Side-chain replacements in an antibody Fv modelled against ribosomal protein uL22

The surface covered by the binder was a largely helical patch of bacterial large ribosomal subunit protein uL22, with an adjoining loop. It mixed nonpolar side chains with basic and acidic ones. All structures and binding effects described here were computed from models of the interface, and none was measured.

Target: MEAKAILKQVGIPATKMRQLIDLVRGKPVEEALTILRFSPRPVARDVEKTLRSAISNGINQDEENPVDAEDLYVKAIYADEGRDLKRIRPRARGSADRIRKRHCHLTVVVSDQVN

Starting Fv: VH: QVQLQESGPGLVKPSETLSLTCTVSGYSIKDYFAWGWIRQPPGKGLEWIGSILFEFLPFYNPSLKTRVTISVDTSKNQFSLKLSSVTAADTAVYYCARLQPIRRGGHLRTIGPFGIWGQGTMVTVSS VL: QSALTQPPSASGSPGQSVTISCTGTSSDVGRYGSVSWYQQHPGKAPKLMIYEDSKRPSGVPDRFSGSKSGNTASLTVSGLQAEDEADYYCSSRERGSLLVFGGGTKLTVL

Backbone model:
């Protein structure tokens, strides 16, 4: 069994997101949730929500063949670069500065252990 | 010291919704333990109603699944039970409880025994 | 869903040992060893006596012991005392994170 969730346009660079999600890759979901719940990083809340969605999708996927929540683990978790938010800031000299706000897309995949 | 206390109406009319709240003191409900509801009709055995893991993931007794909702209010440190369309068969003592985490294979597992129980509250379904 | 089968009653004299059985299937009792035992005195909430087949919570006397063989779990109460007179329930996990209780055993101290 495999299930996923995606959170698009998270307001941090993909490289910063990877620092957090590398901590939970391959972990059982209860350990992953614990790491995220107690992380001081604000973005950990977004990762936790996305992981919760992936877990719920997996639990609800097949009522005839139910999956135990304790068998789920983070099979894959990764960040892709998203669209940048570009802002123009007026200046007294008549030129404009561009401010690049980076975004990423977060994907979380959970699976039960088949082997 | 962790304490659980059930609260709610002791009398519910048939076809209405039974609604109970469990107030948790001495412990934060956010701490990844599973929380559950169990009932016991007078003179009969224990029946598991359902559990909720990590505040968001509910599991229900299949015989009650269509009528049961368990939810968590972290701001009040409470979790609740709603049982719809009640009949006299739903007359019972209702207990809330905390599931004790267990470890297997080096991993923390949250689906374990009911280690801490409330004192119970009698709910009677009658006209 | 599966029912756990317990004898409806058991009895013993003070100082003796009594064993209460809980029979299920390989998917609840036999798999991963998640059987728990609860003691309930009249008018009181249940109390956890054994978990993970054989572990005792803090404060439970070592004369309460749990074991498992095949699809049958057992609670043994040694050195039987009058205060052990109560109802005893086994509980186990089923597939899909479901929980089930046995029907209960009334233990009488003669």
């Amino acid at each position: 069994m495999e299930a996923k969730a995606i959170l698009k346009q998270v307001g941090i660079p993909a490289t910063k997101m990877r620092q957090l999600i590398d901590l939970v890759r391959g972990k059982p979901v209860e350990e992953a949730l614990t790491i995220l719940r107690f992380s001081p990083r604000p973005v950990a809340r977004d990762v936790e929500k996305t992981l919760r969605s992936a877990i719920s999708n997996g639990i609800n996927q097949d009522e005839e063949n139910p999956v135990d929540a304790e068998d789920l683990y983070v099979k894959a978790i990764y960040a892709d670069e998203g669209r940048d938010l570009k802002r123009i800031r007026p200046r007294a000299r008549g030129s404009a500065d561009r401010i690049r706000k980076r975004h990423c897309h977060l994907t979380v995949v959970v699976s039960d252990q088949v082997n | 010291q962790v304490q659980l206390q059930e609260s709610g109406p002791g009398l519910v009319k048939p076809s209405e919704t039974l609604s109970l709240t469990c107030t948790v003191s001495g412990y934060s409900i956010k701490d990844y333990f599973a929380w559950g509801w169990i009932r016991q009709p007078p003179g009969k055995g224990l029946e598991w109603i359902g559990s909720i893991l990590f505040e968001f993931l509910p599991f229900y007794n299949p015989s009650l699944k269509t009528r049961v909702t368990i939810s968590v209010d972290t701001s009040k440190n409470q979790f609740s039970l709603k049982l719809s369309s009640v009949t006299a068969a739903d007359t019972a003592v209702y207990y809330c409880a905390r599931l004790q985490p267990i470890r297997r294979g080096g991993h923390l597992r949250t689906i374990g025994p009911f280690g801490i129980w409330g004192q119970g509250t009698m709910v009677t379904v009658s006209s | 869903q599966s029912a756990l089968t317990q004898p409806p009653s058991a009895s013993g004299s003070p100082g003796q040992s009594v064993t209460i059985s809980c029979t299920g299937t390989s998917s609840d009792v036999g798999r991963y060893g998640s059987v728990s035992w609860y003691q309930q005195h009249p008018g009181k909430a249940p109390k956890l006596m054994i978990y993970e087949d054989s572990k005792r919570p803090s404060g439970v006397p070592d004369r309460f012991s749990g074991s498992k063989s095949g699809n049958t779990a057992s609670l043994t109460v040694s050195g039987l005392q009058a205060e052990d007179e109560a109802d005893y329930y086994c509980s186990s996990r089923e597939r899909g994170s479901l929980l089930v209780f046995g029907g209960g055993t009334k233990l009488t101290v003669l």

Residues were numbered sequentially along each chain, without an antibody numbering scheme. In the starting model, heavy-chain F54, F56, L57 and F59 of CDR-H2 lay across target E30, L33, R52, I55, I59 and A69, and heavy-chain E55 formed salt bridges with target R37 and R52. Light-chain CDR-L3 met the target stretch from P66 to E70 through polar contacts. Each mutant was made from, and compared with, the working design, meaning the best one up to that point.

With heavy-chain P101L in place, the target was predicted to be engaged better than by the starting design. The CDR-H3 proline had made no consistent contact, whereas leucine rested against target E30. Heavy-chain F33 also gained contact with target T34, and heavy-chain F54 with target V29. The longer side chain probably reached the nonpolar stem of the glutamate, although removing proline's backbone constraint may also have helped. This mutant became the working design.

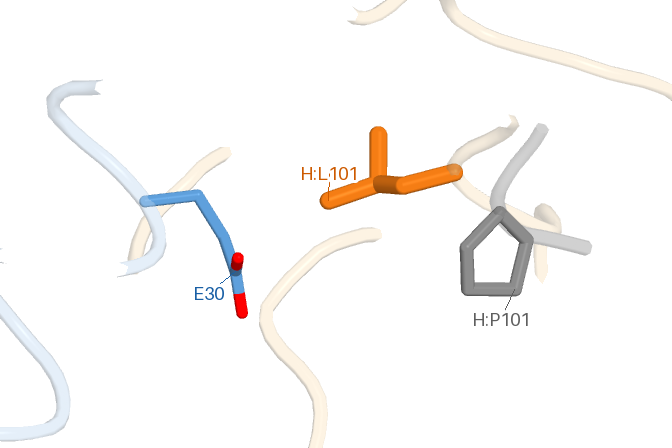
Heavy-chain P101L near target E30, with the old binder laid onto the new pose, the old side chain in gray, the new one in orange and target residues in blue. Dashes in these pictures mark polar contacts in a single prediction; the description keeps to bonds found in a majority of the models.

For heavy-chain F56D, predicted binding fell sharply. The CDR-H2 phenylalanine had lain against target R52 and I55, but the aspartate mutant could not be placed reliably on the target. Aspartate might in principle pair with arginine, yet it offers little to an isoleucine, and the loss of a broad nonpolar face was a likely cause.

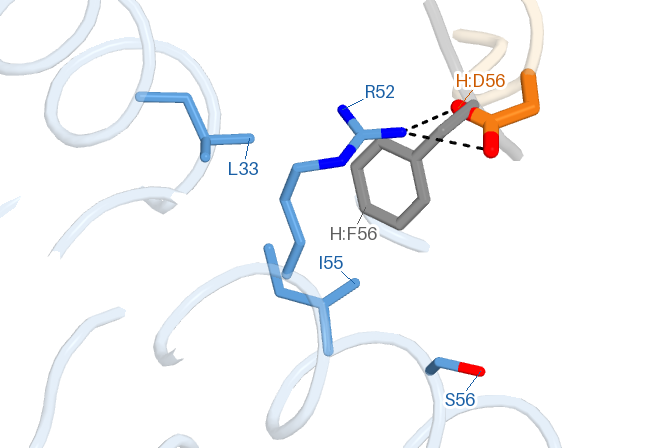
Heavy-chain F56D with target L33, R52, I55 and S56.

Heavy-chain F56V was predicted to weaken binding greatly. Valine still touched target R52 and I55, but the binder shifted. Heavy-chain F54 exchanged target V29 and E30 for R37, heavy-chain F33 moved from target T34 to F38, and heavy-chain L53 met target E30. Nonpolar character alone thus appeared insufficient to hold the earlier arrangement.

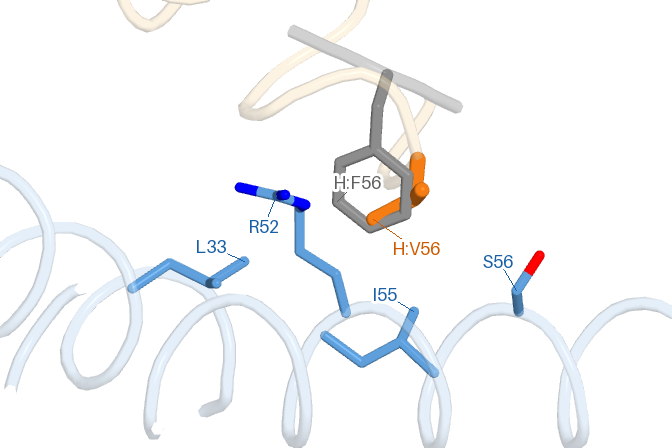
Heavy-chain F56V with target L33, R52, I55 and S56.

With heavy-chain F56I, modelled engagement was poorer than in the working design. Isoleucine kept the contacts with target R52 and I55, though in a different binding pose. The penalty was smaller than with valine, but neither branched side chain supplies a flat ring, which can lie along an arginine while covering a neighbouring nonpolar residue.

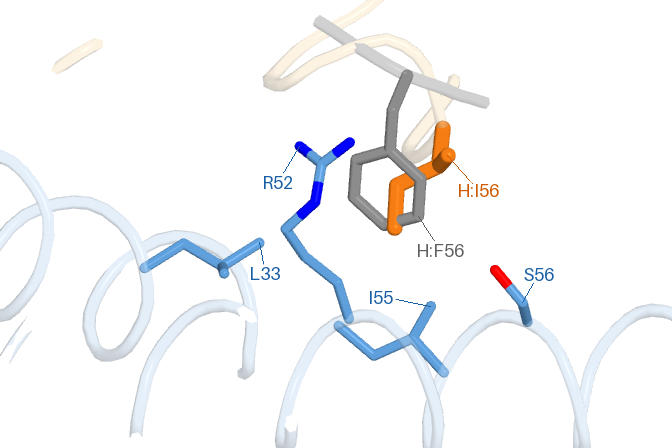
Heavy-chain F56I with target L33, R52, I55 and S56.

Light-chain S97R moved predicted binding steeply downward. In the working design, this CDR-L3 serine hydrogen-bonded through its backbone to target D68, and also bonded to the backbone of target A69 and to target E70. Arginine merely leaned against target E70, in a different pose. Its charge suited the acidic surroundings, but its length was probably incompatible with the close hydrogen bonding.

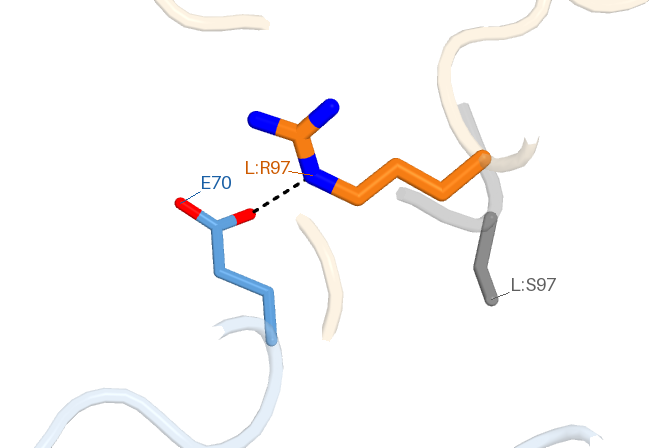
Light-chain S97R near target E70, with the old binder laid onto the new pose.

Heavy-chain F54I was expected to weaken binding severely. The CDR-H2 ring had contacted target V29, E30, L33 and A69, and with isoleucine no dependable arrangement of the complex emerged. A smaller, branched side chain presumably could not span this mostly nonpolar patch.

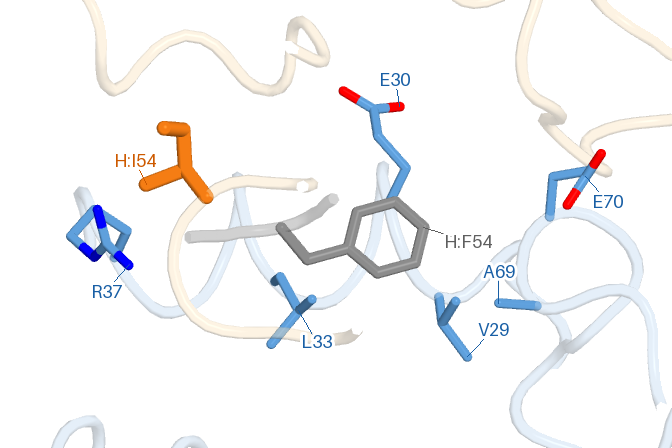
Heavy-chain F54I with target V29, E30, L33, R37, A69 and E70, the mutant laid onto the earlier design's pose.

With heavy-chain I111L in place, the target was predicted to be bound better than by the working design. Both residues sat against target E70 from CDR-H3, so the contacts did not explain the gain. Leucine branches farther from the backbone and may have fitted more easily. The replacement was carried forward alongside heavy-chain P101L.

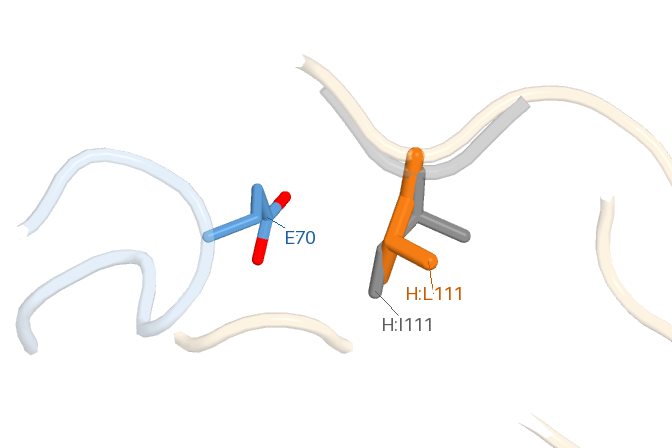
Heavy-chain I111L with target E70.

For heavy-chain L108P, predicted binding stayed about level. The leucine had no lasting contact with the target, and proline only grazed target D71. This CDR-H3 side chain seemed to contribute little to the interface, and the working design kept leucine.

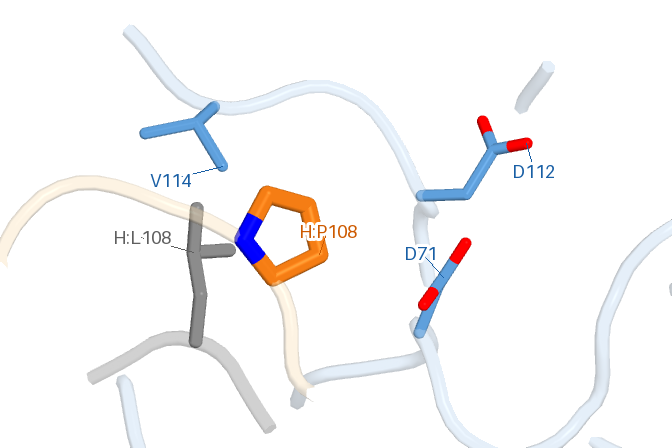
Heavy-chain L108P with target D71, D112 and V114, the old binder laid onto the new pose.

Light-chain S97D was predicted to weaken binding greatly. Aspartate preserved serine's hydrogen bonds to target D68 and A69, but lost the one to target E70 and pressed a negative charge close to that of target D68. Heavy-chain F59, L101 and L111 lost contact with target A69, E30 and E70, respectively, and a new salt bridge from heavy-chain K65 to target E63 did not compensate. Repulsion probably contributed here. Together with the arginine result, this suggested a site suited to a small, neutral, polar residue.

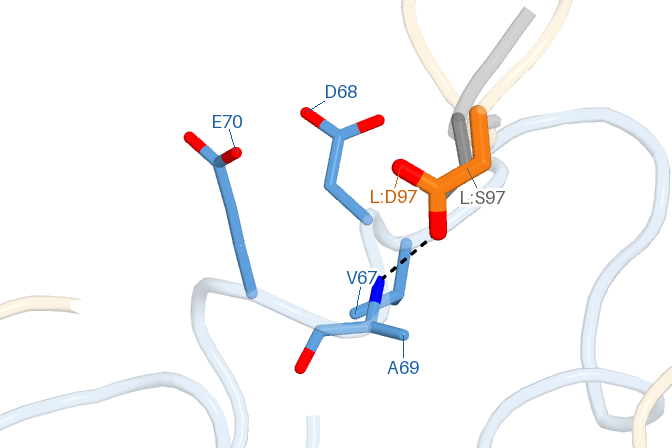
Light-chain S97D with target V67, D68, A69 and E70.

With heavy-chain F59Y, computed engagement was far poorer than in the working design. The CDR-H2 phenylalanine had covered target I59 and A69, whereas tyrosine lay against target E70 in a shifted pose. Heavy-chain E55 lost its salt bridge to target R52, and heavy-chain F54 left target V29 and E30 for T34. Heavy-chain F33 and L53 picked up target F38 and E30, respectively. The added hydroxyl was probably difficult to accommodate against the nonpolar residues.

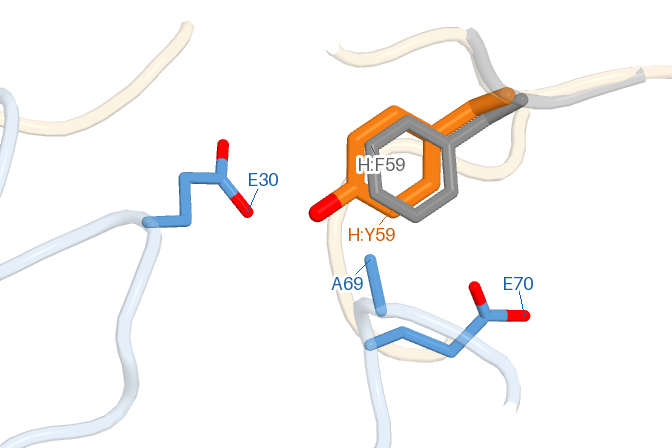
Heavy-chain F59Y with target E30, A69 and E70, the old binder laid onto the new pose.

Light-chain G96R brought a large drop in predicted binding. The CDR-L3 glycine had hydrogen-bonded through its backbone to target D68. In a different pose, arginine touched target P28, E30 and E70, forming a salt bridge with E30 and a hydrogen bond to the backbone of E70. These new contacts evidently did not make up for losing the original fit, which may have depended on glycine's small size or flexibility.

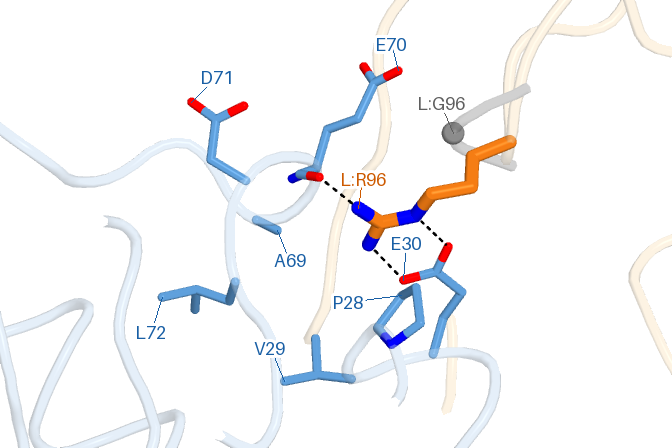
Light-chain G96R with target P28, V29, E30, A69, E70, D71 and L72, the old binder laid onto the new pose.

Light-chain G96D was expected to weaken binding severely. Where glycine had bonded to target D68, aspartate left the binder without a credible placement. Repulsion from that target residue was plausible, but the large penalty with either charge pointed to a shared cause, such as a lack of room for a side chain.

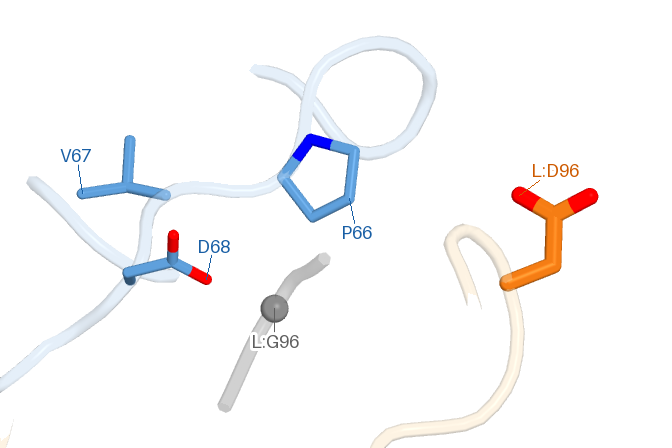
Light-chain G96D with target P66, V67 and D68, the mutant laid onto the earlier design's pose.

With heavy-chain F56L in place, the target was predicted to be engaged far less well than by the working design. The modelled placement was too uncertain to show whether leucine could take over the ring's contacts with target R52 and I55. Since leucine and isoleucine are alike in size yet differed in penalty, the replacements at this position suggested that shape mattered, with the aromatic ring fitting best.

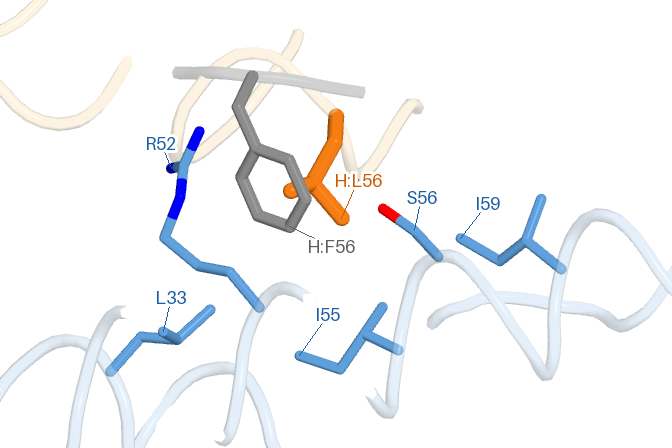
Heavy-chain F56L with target L33, R52, I55, S56 and I59.

For light-chain R93N, predicted binding declined steeply. The CDR-L3 arginine had formed a salt bridge with target E70, while the shorter, neutral asparagine made no persistent contact. The binder shifted, with heavy-chain F54 moving from target V29 and E30 to T34 and R37, and heavy-chain F59 losing target I59. Heavy-chain Y32 gained a backbone hydrogen bond to target R37. The salt bridge therefore appeared to help position both chains.

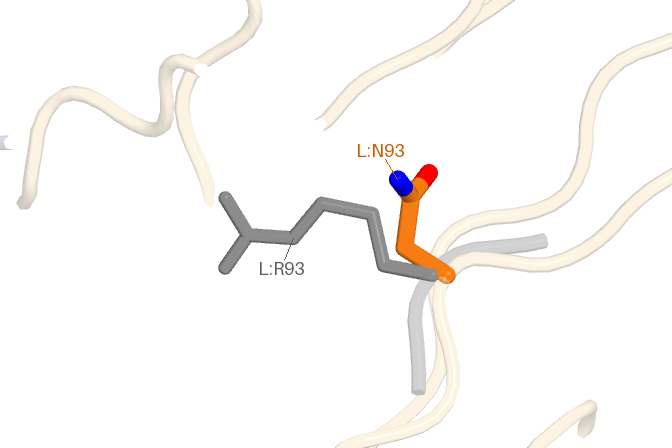
Light-chain R93N with the old binder laid onto the new pose and no target residue near enough to be drawn.

The best design overall carried heavy-chain P101L/I111L. It was predicted to bind far better than the starting design, and its interface was modelled with moderate confidence.

Final Fv: VH: QVQLQESGPGLVKPSETLSLTCTVSGYSIKDYFAWGWIRQPPGKGLEWIGSILFEFLPFYNPSLKTRVTISVDTSKNQFSLKLSSVTAADTAVYYCARLQLIRRGGHLRTLGPFGIWGQGTMVTVSS VL: QSALTQPPSASGSPGQSVTISCTGTSSDVGRYGSVSWYQQHPGKAPKLMIYEDSKRPSGVPDRFSGSKSGNTASLTVSGLQAEDEADYYCSSRERGSLLVFGGGTKLTVL

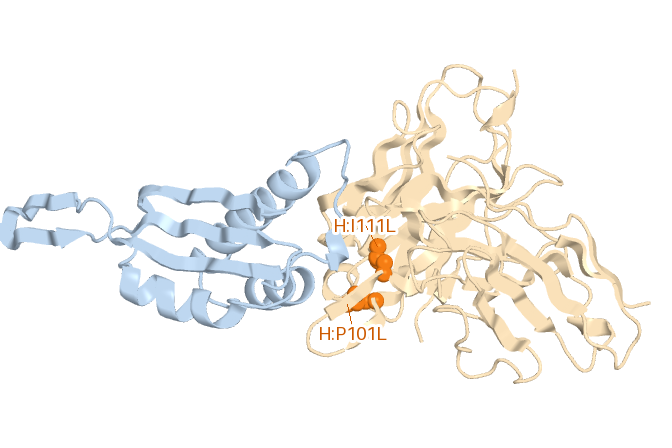
The whole final complex, with the target in pale blue, the binder in pale orange and the side chains that differ from the start as orange spheres.

Overall, the predictions favored phenylalanine at three heavy-chain positions: F54 over target V29, E30, L33 and A69, F56 against target R52 and I55, and F59 on target I59 and A69. The acidic stretch of the target was best met by light-chain R93, paired with target E70, and by compact light-chain G96 and S97, hydrogen-bonded around target D68. Both gains came from CDR-H3 leucines, at heavy-chain 101 and 111, beside target E30 and E70. Salt bridges from heavy-chain E55 to target R37 and R52, and from heavy-chain R109 to target E30 and E31, were present in the final model but were not tested by replacement. The predictions argued against aliphatic side chains at heavy-chain 54 or 56, an acid at heavy-chain 56, a ring hydroxyl at heavy-chain 59, loss of the arginine at light-chain 93, and larger, charged residues of either sign at light-chain 96 or 97.